User: What surface does this minibinder cover on its target, a DUF835 domain-containing protein from Asanoa?

Target: MMSLLVHAYVRGPAGEMLFLDGPAGSDLAGPTTARTGIYGAPCVVALGARMLPMLATQDVYAETAAELDALDADCVLLLDNLGYVSASVGRDPDFLTQRLTNIADAINRARSAGGSVVIW

Starting binder: SLRFAKRMGLTAAELARLKRKFKALLRHFLKKKKAGKMTTKTIINFYKTYFEDFDDDDLDEIEDFVDNFVDNGEIDDAKIDAFTDELLA

Predicted complex (target, then binder):
């Protein structure tokens, strides 16, 4: 199964997704099992995350400023509670930081370009 | 060879999501290759690394499509769609 990726993008004239460039490795959001085992885990839902837990059953698109803000707030929430999340999902805090930072950085690239973010 | 969707046991919803992701990535890679910013080898290595369920036959088909596509014209979304539907059928 395909690894979970995060991309910042704008839409071209035909509605196509045009990915914004990022550093090497910046598109990694975790293994496919992270959908249920990290982002959709009960501890993440209990913390009050709103968009990241949707990854358990669907791809997540943040296409408005409000959606980008909500996704960013989820990243901040998990990073602010990193020890709790790390212990609860059984993942190394450095791994979690790297993947959450990739998502947060994609959001910043999208904001700078008037674009969007997808996680899939 | 077995069709990819049957081989992997994907539901229709899972297949649709995979097709959207694959099409967007393939379009992106072809665009970068056309601009001289990626090679076929780099593109295939990405699929080999991050699309673990592609076997060698799948990767050969992608390689052939990528080599023939960029050498022969502009990016044509209809060709990407048709190839994706055939590969992931």

Expert: It covers the target's N-terminal loop, M1 to S3, and a neighbouring strand surface bearing L5, F19 and W120, with acidic E16 and D21 nearby. The binder lays helix 2 across the strands, while helix 3 and the following loop meet the N-terminal segment. All structures and outcomes here are computed predictions, not measurements.

Each trial mutates the template, meaning the best design so far. Residues belong to the binder unless marked as the target's.

User: What does R27→K/H28→Y do in helix 2?

Expert: It gives a much poorer predicted binder. R27 forms a salt bridge with target E16, which the shorter lysine hardly reaches. Tyrosine keeps histidine's packing against target F19, but L25 loses target L5. New contacts elsewhere, including a salt bridge from K37 to target D21, apparently do not compensate.

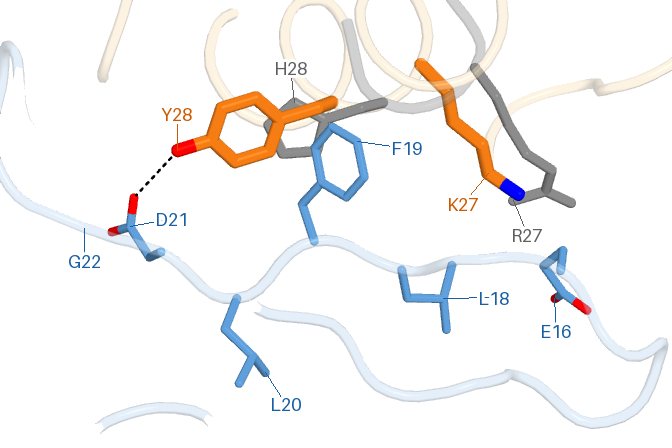
R27→K/H28→Y near target E16, F19 and D21, with old side chains gray, new ones orange and target residues blue. Each close-up shows one of several predicted models, with close polar atoms joined by dashes; a bond that most other predictions lack is treated as absent in the text.

User: How about A24→Y/H28→D?

Expert: This is predicted to be neutral, so the template stays. Tyrosine retains alanine's contacts with target F19 and W120 and adds target E16 and M17. D28 still meets target F19 but puts a negative charge near target D21, whose salt bridge with K32 disappears. Added packing and repulsion may cancel.

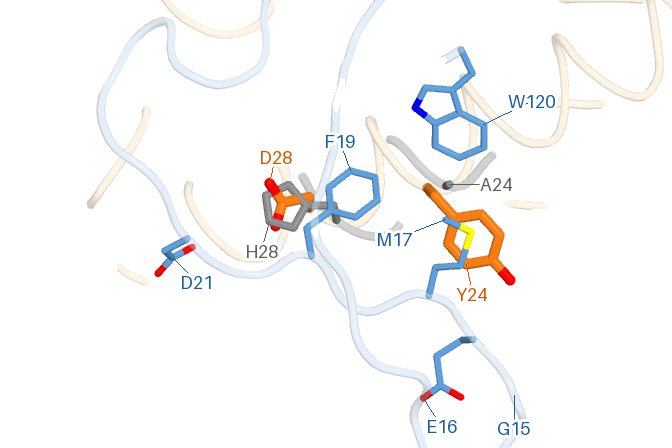
A24→Y/H28→D beside target E16, M17, F19, D21 and W120.

User: And K21→F/A24→L?

Expert: That is a large predicted loss. K21 lies against target L5 and W120 and hydrogen-bonds to the backbone of target S3 and W120. Phenylalanine's side chain cannot make those bonds, a plausible cause, although the variant cannot be placed reliably and leucine may contribute.

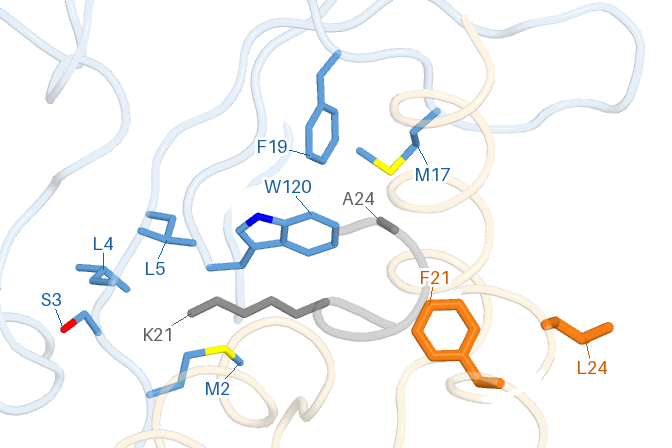
K21→F/A24→L overlaid on the template's pose, with target S3, L5, F19 and W120.

User: What happens with K21→T/Y50→T?

Expert: The pair is predicted to be severely damaging, and its binding arrangement is uncertain. In the template, Y50 of helix 3 pairs backbones with target S3 and rests against target S3 and L28. Short threonines probably match neither lysine's reach nor tyrosine's packing.

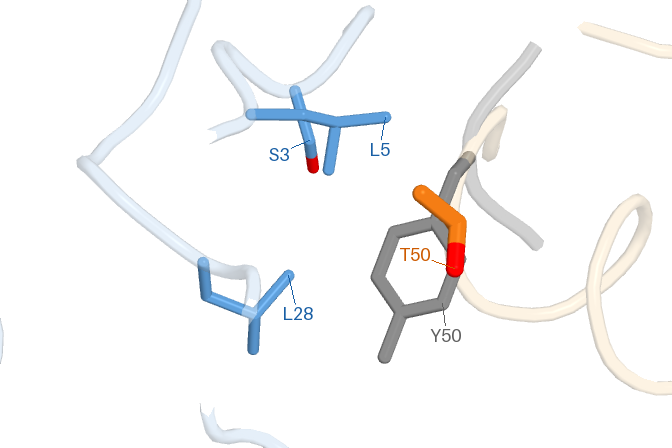
Y50→T with target S3, L5 and L28.

User: What about R17→H/A24→W in helix 2?

Expert: This variant is a far poorer predicted binder, with no dependable placement. R17 only grazes target T57 and D59, whereas A24 sits against target F19 and W120. Tryptophan might fit badly there, but tyrosine is accommodated, so bulk alone is an incomplete explanation.

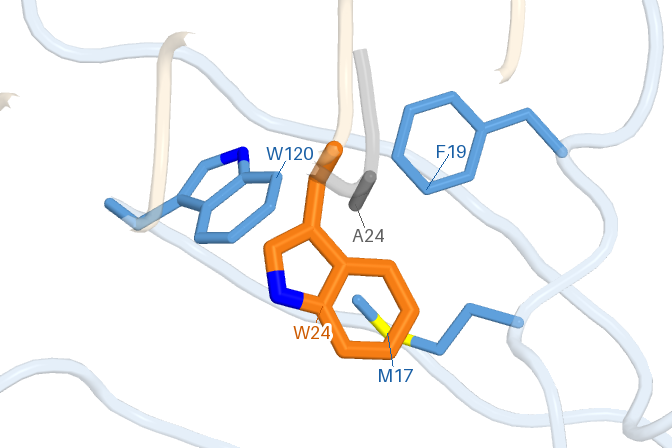
A24→W beside target M17, F19 and W120.

User: How does L18→I/F51→L fare?

Expert: It is predicted to be tolerated, without replacing the template. Both positions, in helix 2 and the loop after helix 3, keep their packing against target M2. That flexible methionine seems to accept different hydrophobic shapes.

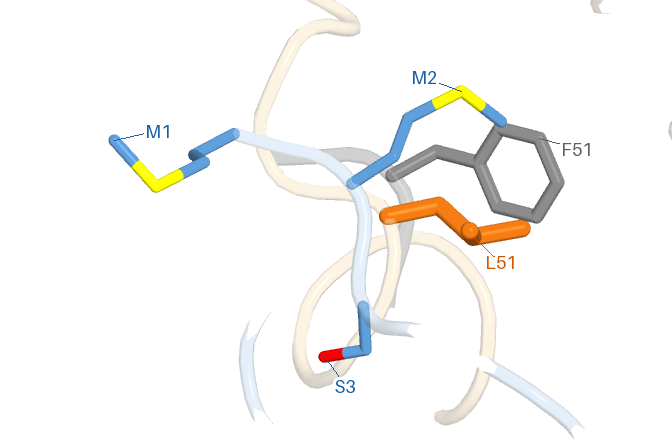
F51→L near target M1, M2 and S3.

User: And L25→V/E52→S?

Expert: This is predicted to be beneficial and becomes the template. In helix 2, leucine packs against target L5, H7 and F19, which valine only brushes. Loop residue 52 gives up its faint contact with target M1, while Y50 gains a hydrogen bond to target S3. Smaller side chains may let the binder settle differently, but the contacts do not clearly explain the gain.

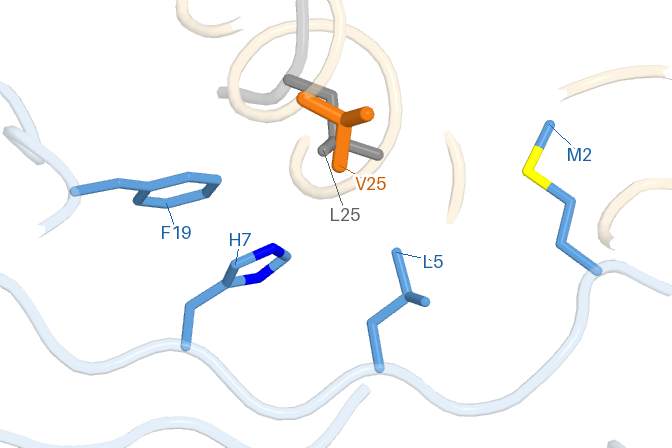
L25→V facing target L5, H7 and F19.

User: What does H28→Y/F46→W do?

Expert: Predicted binding is essentially unchanged, and neither mutation is kept. Y28 preserves the contact with target F19 and adds a hydrogen bond to target D21. In helix 3, tryptophan meets target L5 as phenylalanine does. Together, the larger rings bring no evident advantage.

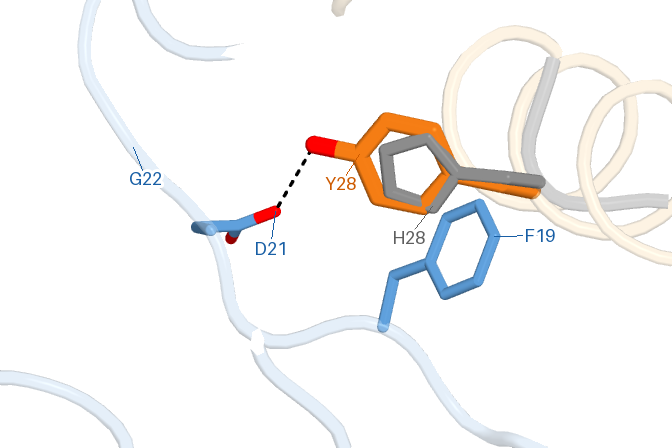
H28→Y beside target F19 and D21.

User: How about K32→N/Y50→L?

Expert: The pair is predicted to be neutral and is not carried forward. K32, in helix 2, has only a marginal contact with target D21 to lose. L50 retains the backbone pairing with target S3 and the packing against target S3 and L28, suggesting that an aromatic ring is optional here.

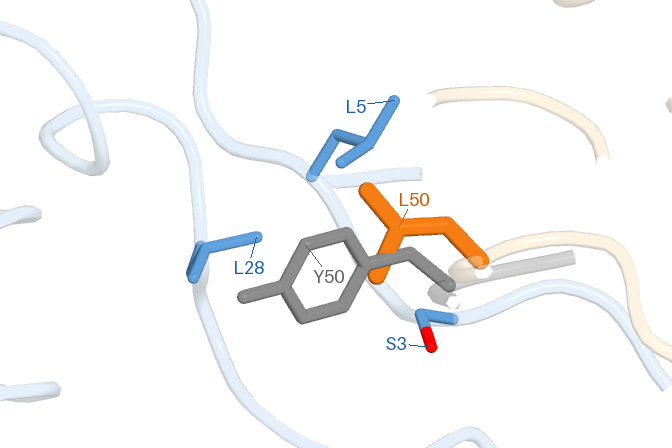
Y50→L with target S3, L5 and L28.

User: And R27→Y/F46→N?

Expert: These mutations are predicted to be tolerated, leaving the template as it is. Position 27 only skims the target with either side chain. Asparagine drops F46's contact with target L5, but Y50 picks that residue up, perhaps compensating.

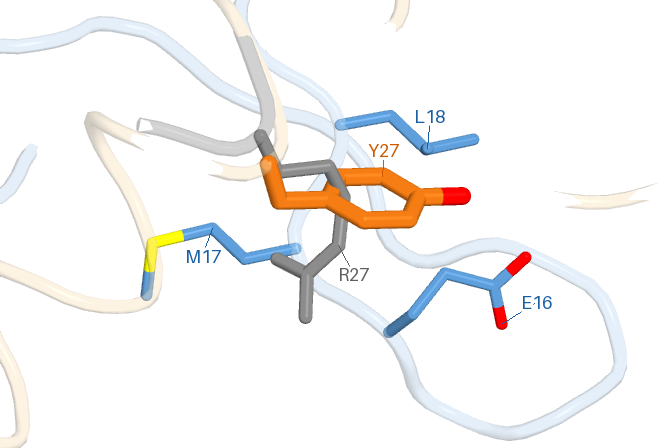
R27→Y near target E16, M17 and L18.

User: What comes of the loop mutations L10→I/F51→W?

Expert: The result is a predicted loss. Isoleucine gives up leucine's slight contact with target M1, and tryptophan covers target M2 and L5 just as phenylalanine does. These small differences leave the outcome unexplained.

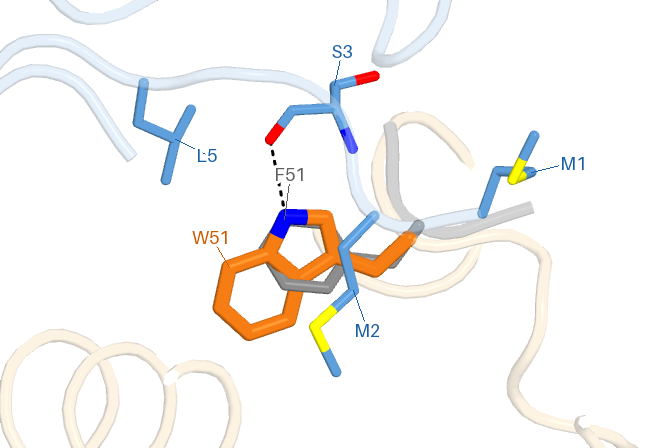
F51→W beside target M2 and L5.

User: What about R20→E/K21→R in helix 2?

Expert: That is predicted to be deleterious. R21 keeps the hydrogen bonds to the backbone of target S3 and W120 but loses lysine's packing against target M2 and L5. Position 20, previously just within reach of target D59, turns negative. Either the altered fit or the charge reversal could be responsible.

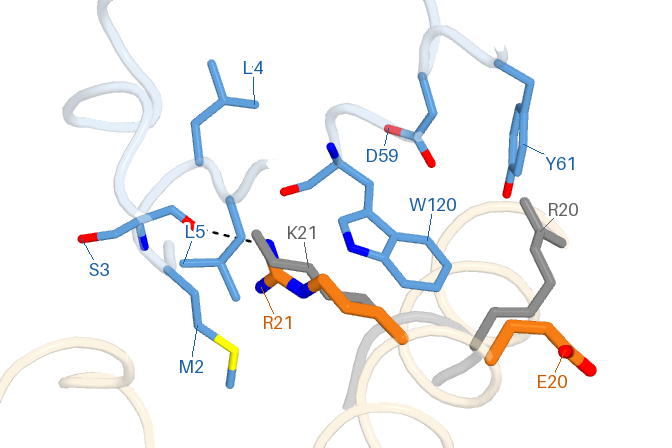
R20→E/K21→R among target S3, L5, D59, Y61 and W120.

User: How does A24→S/V25→I fare?

Expert: It makes a poorer predicted binder. Isoleucine packs against target H7 and F19 more fully than valine, and serine keeps alanine's contacts with target F19 and W120. A hydroxyl may be costly against those rings, and D77 now lies near the like charge of target E16, but neither effect is isolated.

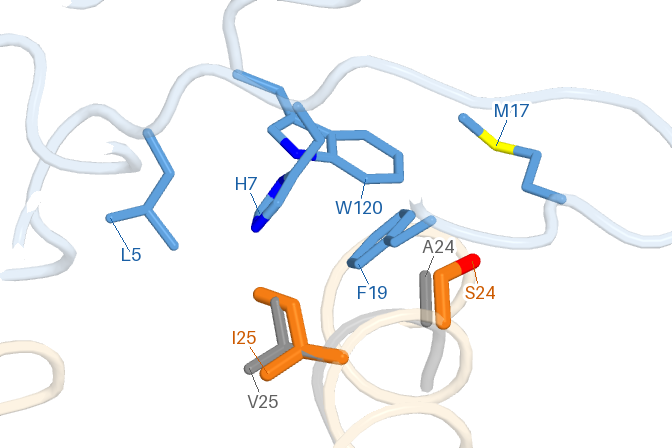
A24→S/V25→I facing target H7, F19 and W120.

User: And A5→G/R20→K/V66→I?

Expert: This is a predicted gain, and all three enter the template. Where arginine only grazes the surface, K20 hydrogen-bonds to target Y61 and lies against target W120. Positions 5 and 66, in helices 1 and 4, make no lasting target contact, though F4 now reaches target M2 and S52 pairs backbones with target M1. Lysine offers the most direct explanation, but the other mutations may contribute.

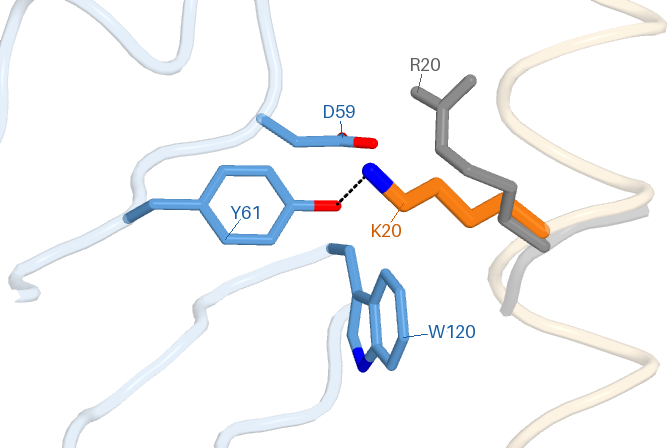
R20→K with target D59, Y61 and W120.

User: What does K21→D/R27→K/D53→V do?

Expert: It is predicted to be strongly deleterious, and no reliable complex emerges. The template uses K21 to bond to the target backbone, R27 for a salt bridge with target E16, and loop residue D53 to hydrogen-bond to the backbone of target M1. Short, negative aspartate seems especially ill-suited to replace lysine as a hydrogen-bond donor, though all three interactions are at risk.

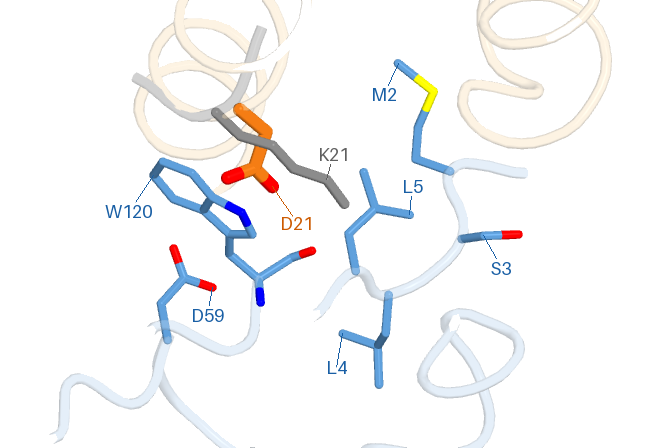
K21→D overlaid on the template's pose, near target S3, L5, D59 and W120.

User: How about F46→V/T49→I in helix 3?

Expert: The variant is a better predicted binder and becomes the template. Valine lets go of target L5, which Y50 takes over. Unlike threonine, I49 engages the target, through a backbone hydrogen bond to target S3. R17 also meets target D59, and K32 regains its salt bridge with target D21, while R27 loses its bridge with target E16. This suggests a shift in how the binder sits.

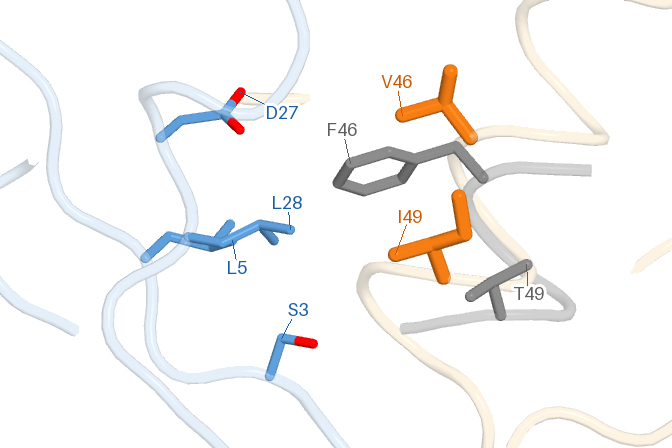
F46→V/T49→I near target S3, L5, D27 and L28.

User: And H28→Y/L30→I in helix 2?

Expert: Together they are predicted to be damaging. Tyrosine again keeps target F19 and bonds to target D21, while position 30 stays off the interface. R17 loses target D59 and D53 loses target M2, which may outweigh the added bond.

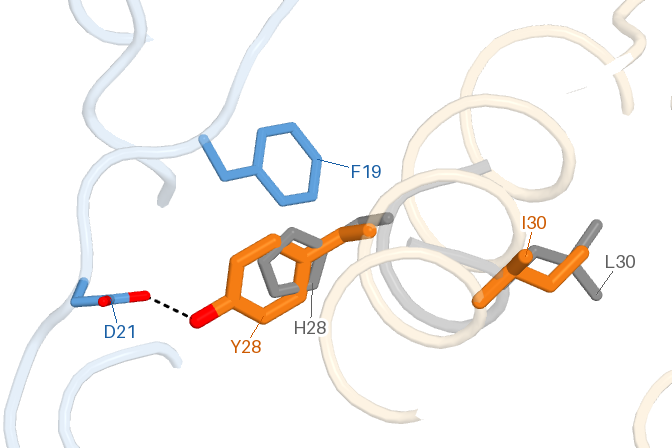
H28→Y/L30→I with target F19 and D21.

User: What happens with K31→I/D53→F?

Expert: It is a predicted loss. Position 31 in helix 2 only brushes target L18 either way. Phenylalanine keeps target M2 but loses aspartate's packing and hydrogen bond with target M1. Although S52 gains a backbone bond there, the target's terminus may prefer a polar partner at position 53.

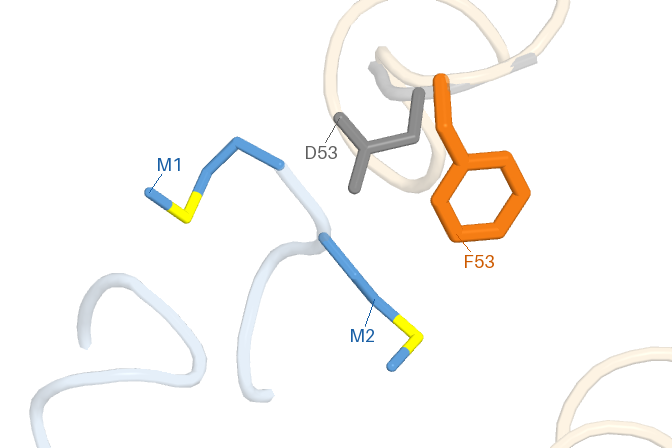
D53→F beside target M1 and M2.

User: What about K21→Y/R27→M?

Expert: This gives a much poorer predicted binder, whose position on the target is unresolved. Methionine replaces an arginine resting against target E16, and tyrosine's rigid ring probably cannot reproduce lysine's bonds to the backbone of target S3 and W120.

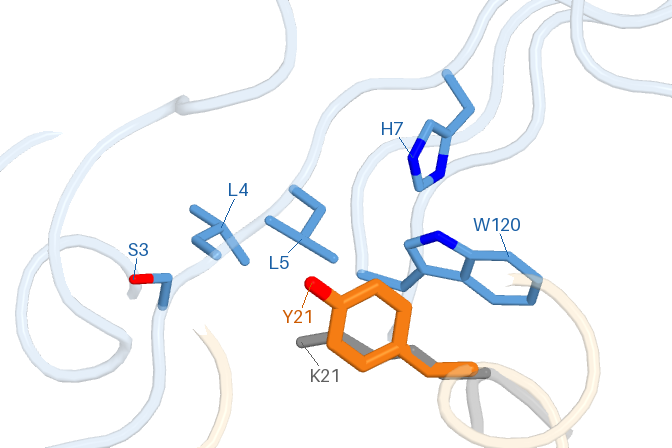
K21→Y overlaid on the template's pose, with target S3, L5, H7 and W120.

User: Which design is best overall?

Expert: The one carrying A5→G/R20→K/L25→V/F46→V/T49→I/E52→S/V66→I. It is a far better predicted binder than the start, with a confidently modelled interface.

Its sequence: SLRFGKRMGLTAAELARLKKKFKAVLRHFLKKKKAGKMTTKTIINVYKIYFSDFDDDDLDEIEDFIDNFVDNGEIDDAKIDAFTDELLA

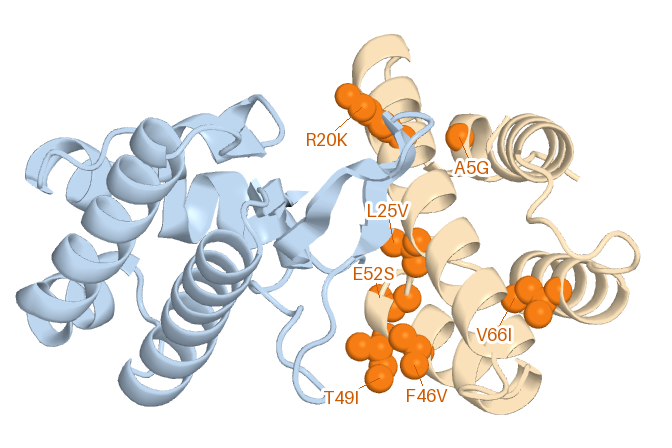
The whole final complex, with the target pale blue, the binder pale orange and side chains that differ from the start as orange spheres.

User: So what does this target want from a binder?

Expert: The predictions favor lysines at 20 and 21, whose carbon chains lie against target W120 while their amines bond to target Y61 and the target backbone, respectively. Every variant replacing K21 is a predicted loss, mildest with arginine, though each includes other mutations. Nearby, they favor alanine at 24 against target F19 and W120, compact valine at 25, and histidine at 28 against target F19. Basic R17, R27 and K32 meet the acidic target residues D59, E16 and D21, though 27 and 32 can tolerate substitution.

Along the target's N-terminal segment, the favored design bonds to target S3 through the backbones of 49 and 50, with a sizeable hydrophobic side chain at 50. Small polar S52 and D53 engage target M1, and F4 meets target M2. Position 46 needs no aromatic ring.

Above all, the predictions argue against replacing K21. More tentatively, they discourage an acid at 20, leucine, tryptophan or serine at 24, and hydrophobic residues at 53. Extra contact alone is a poor guide: tyrosine at 28 can add a hydrogen bond, yet no variant carrying it is a predicted gain.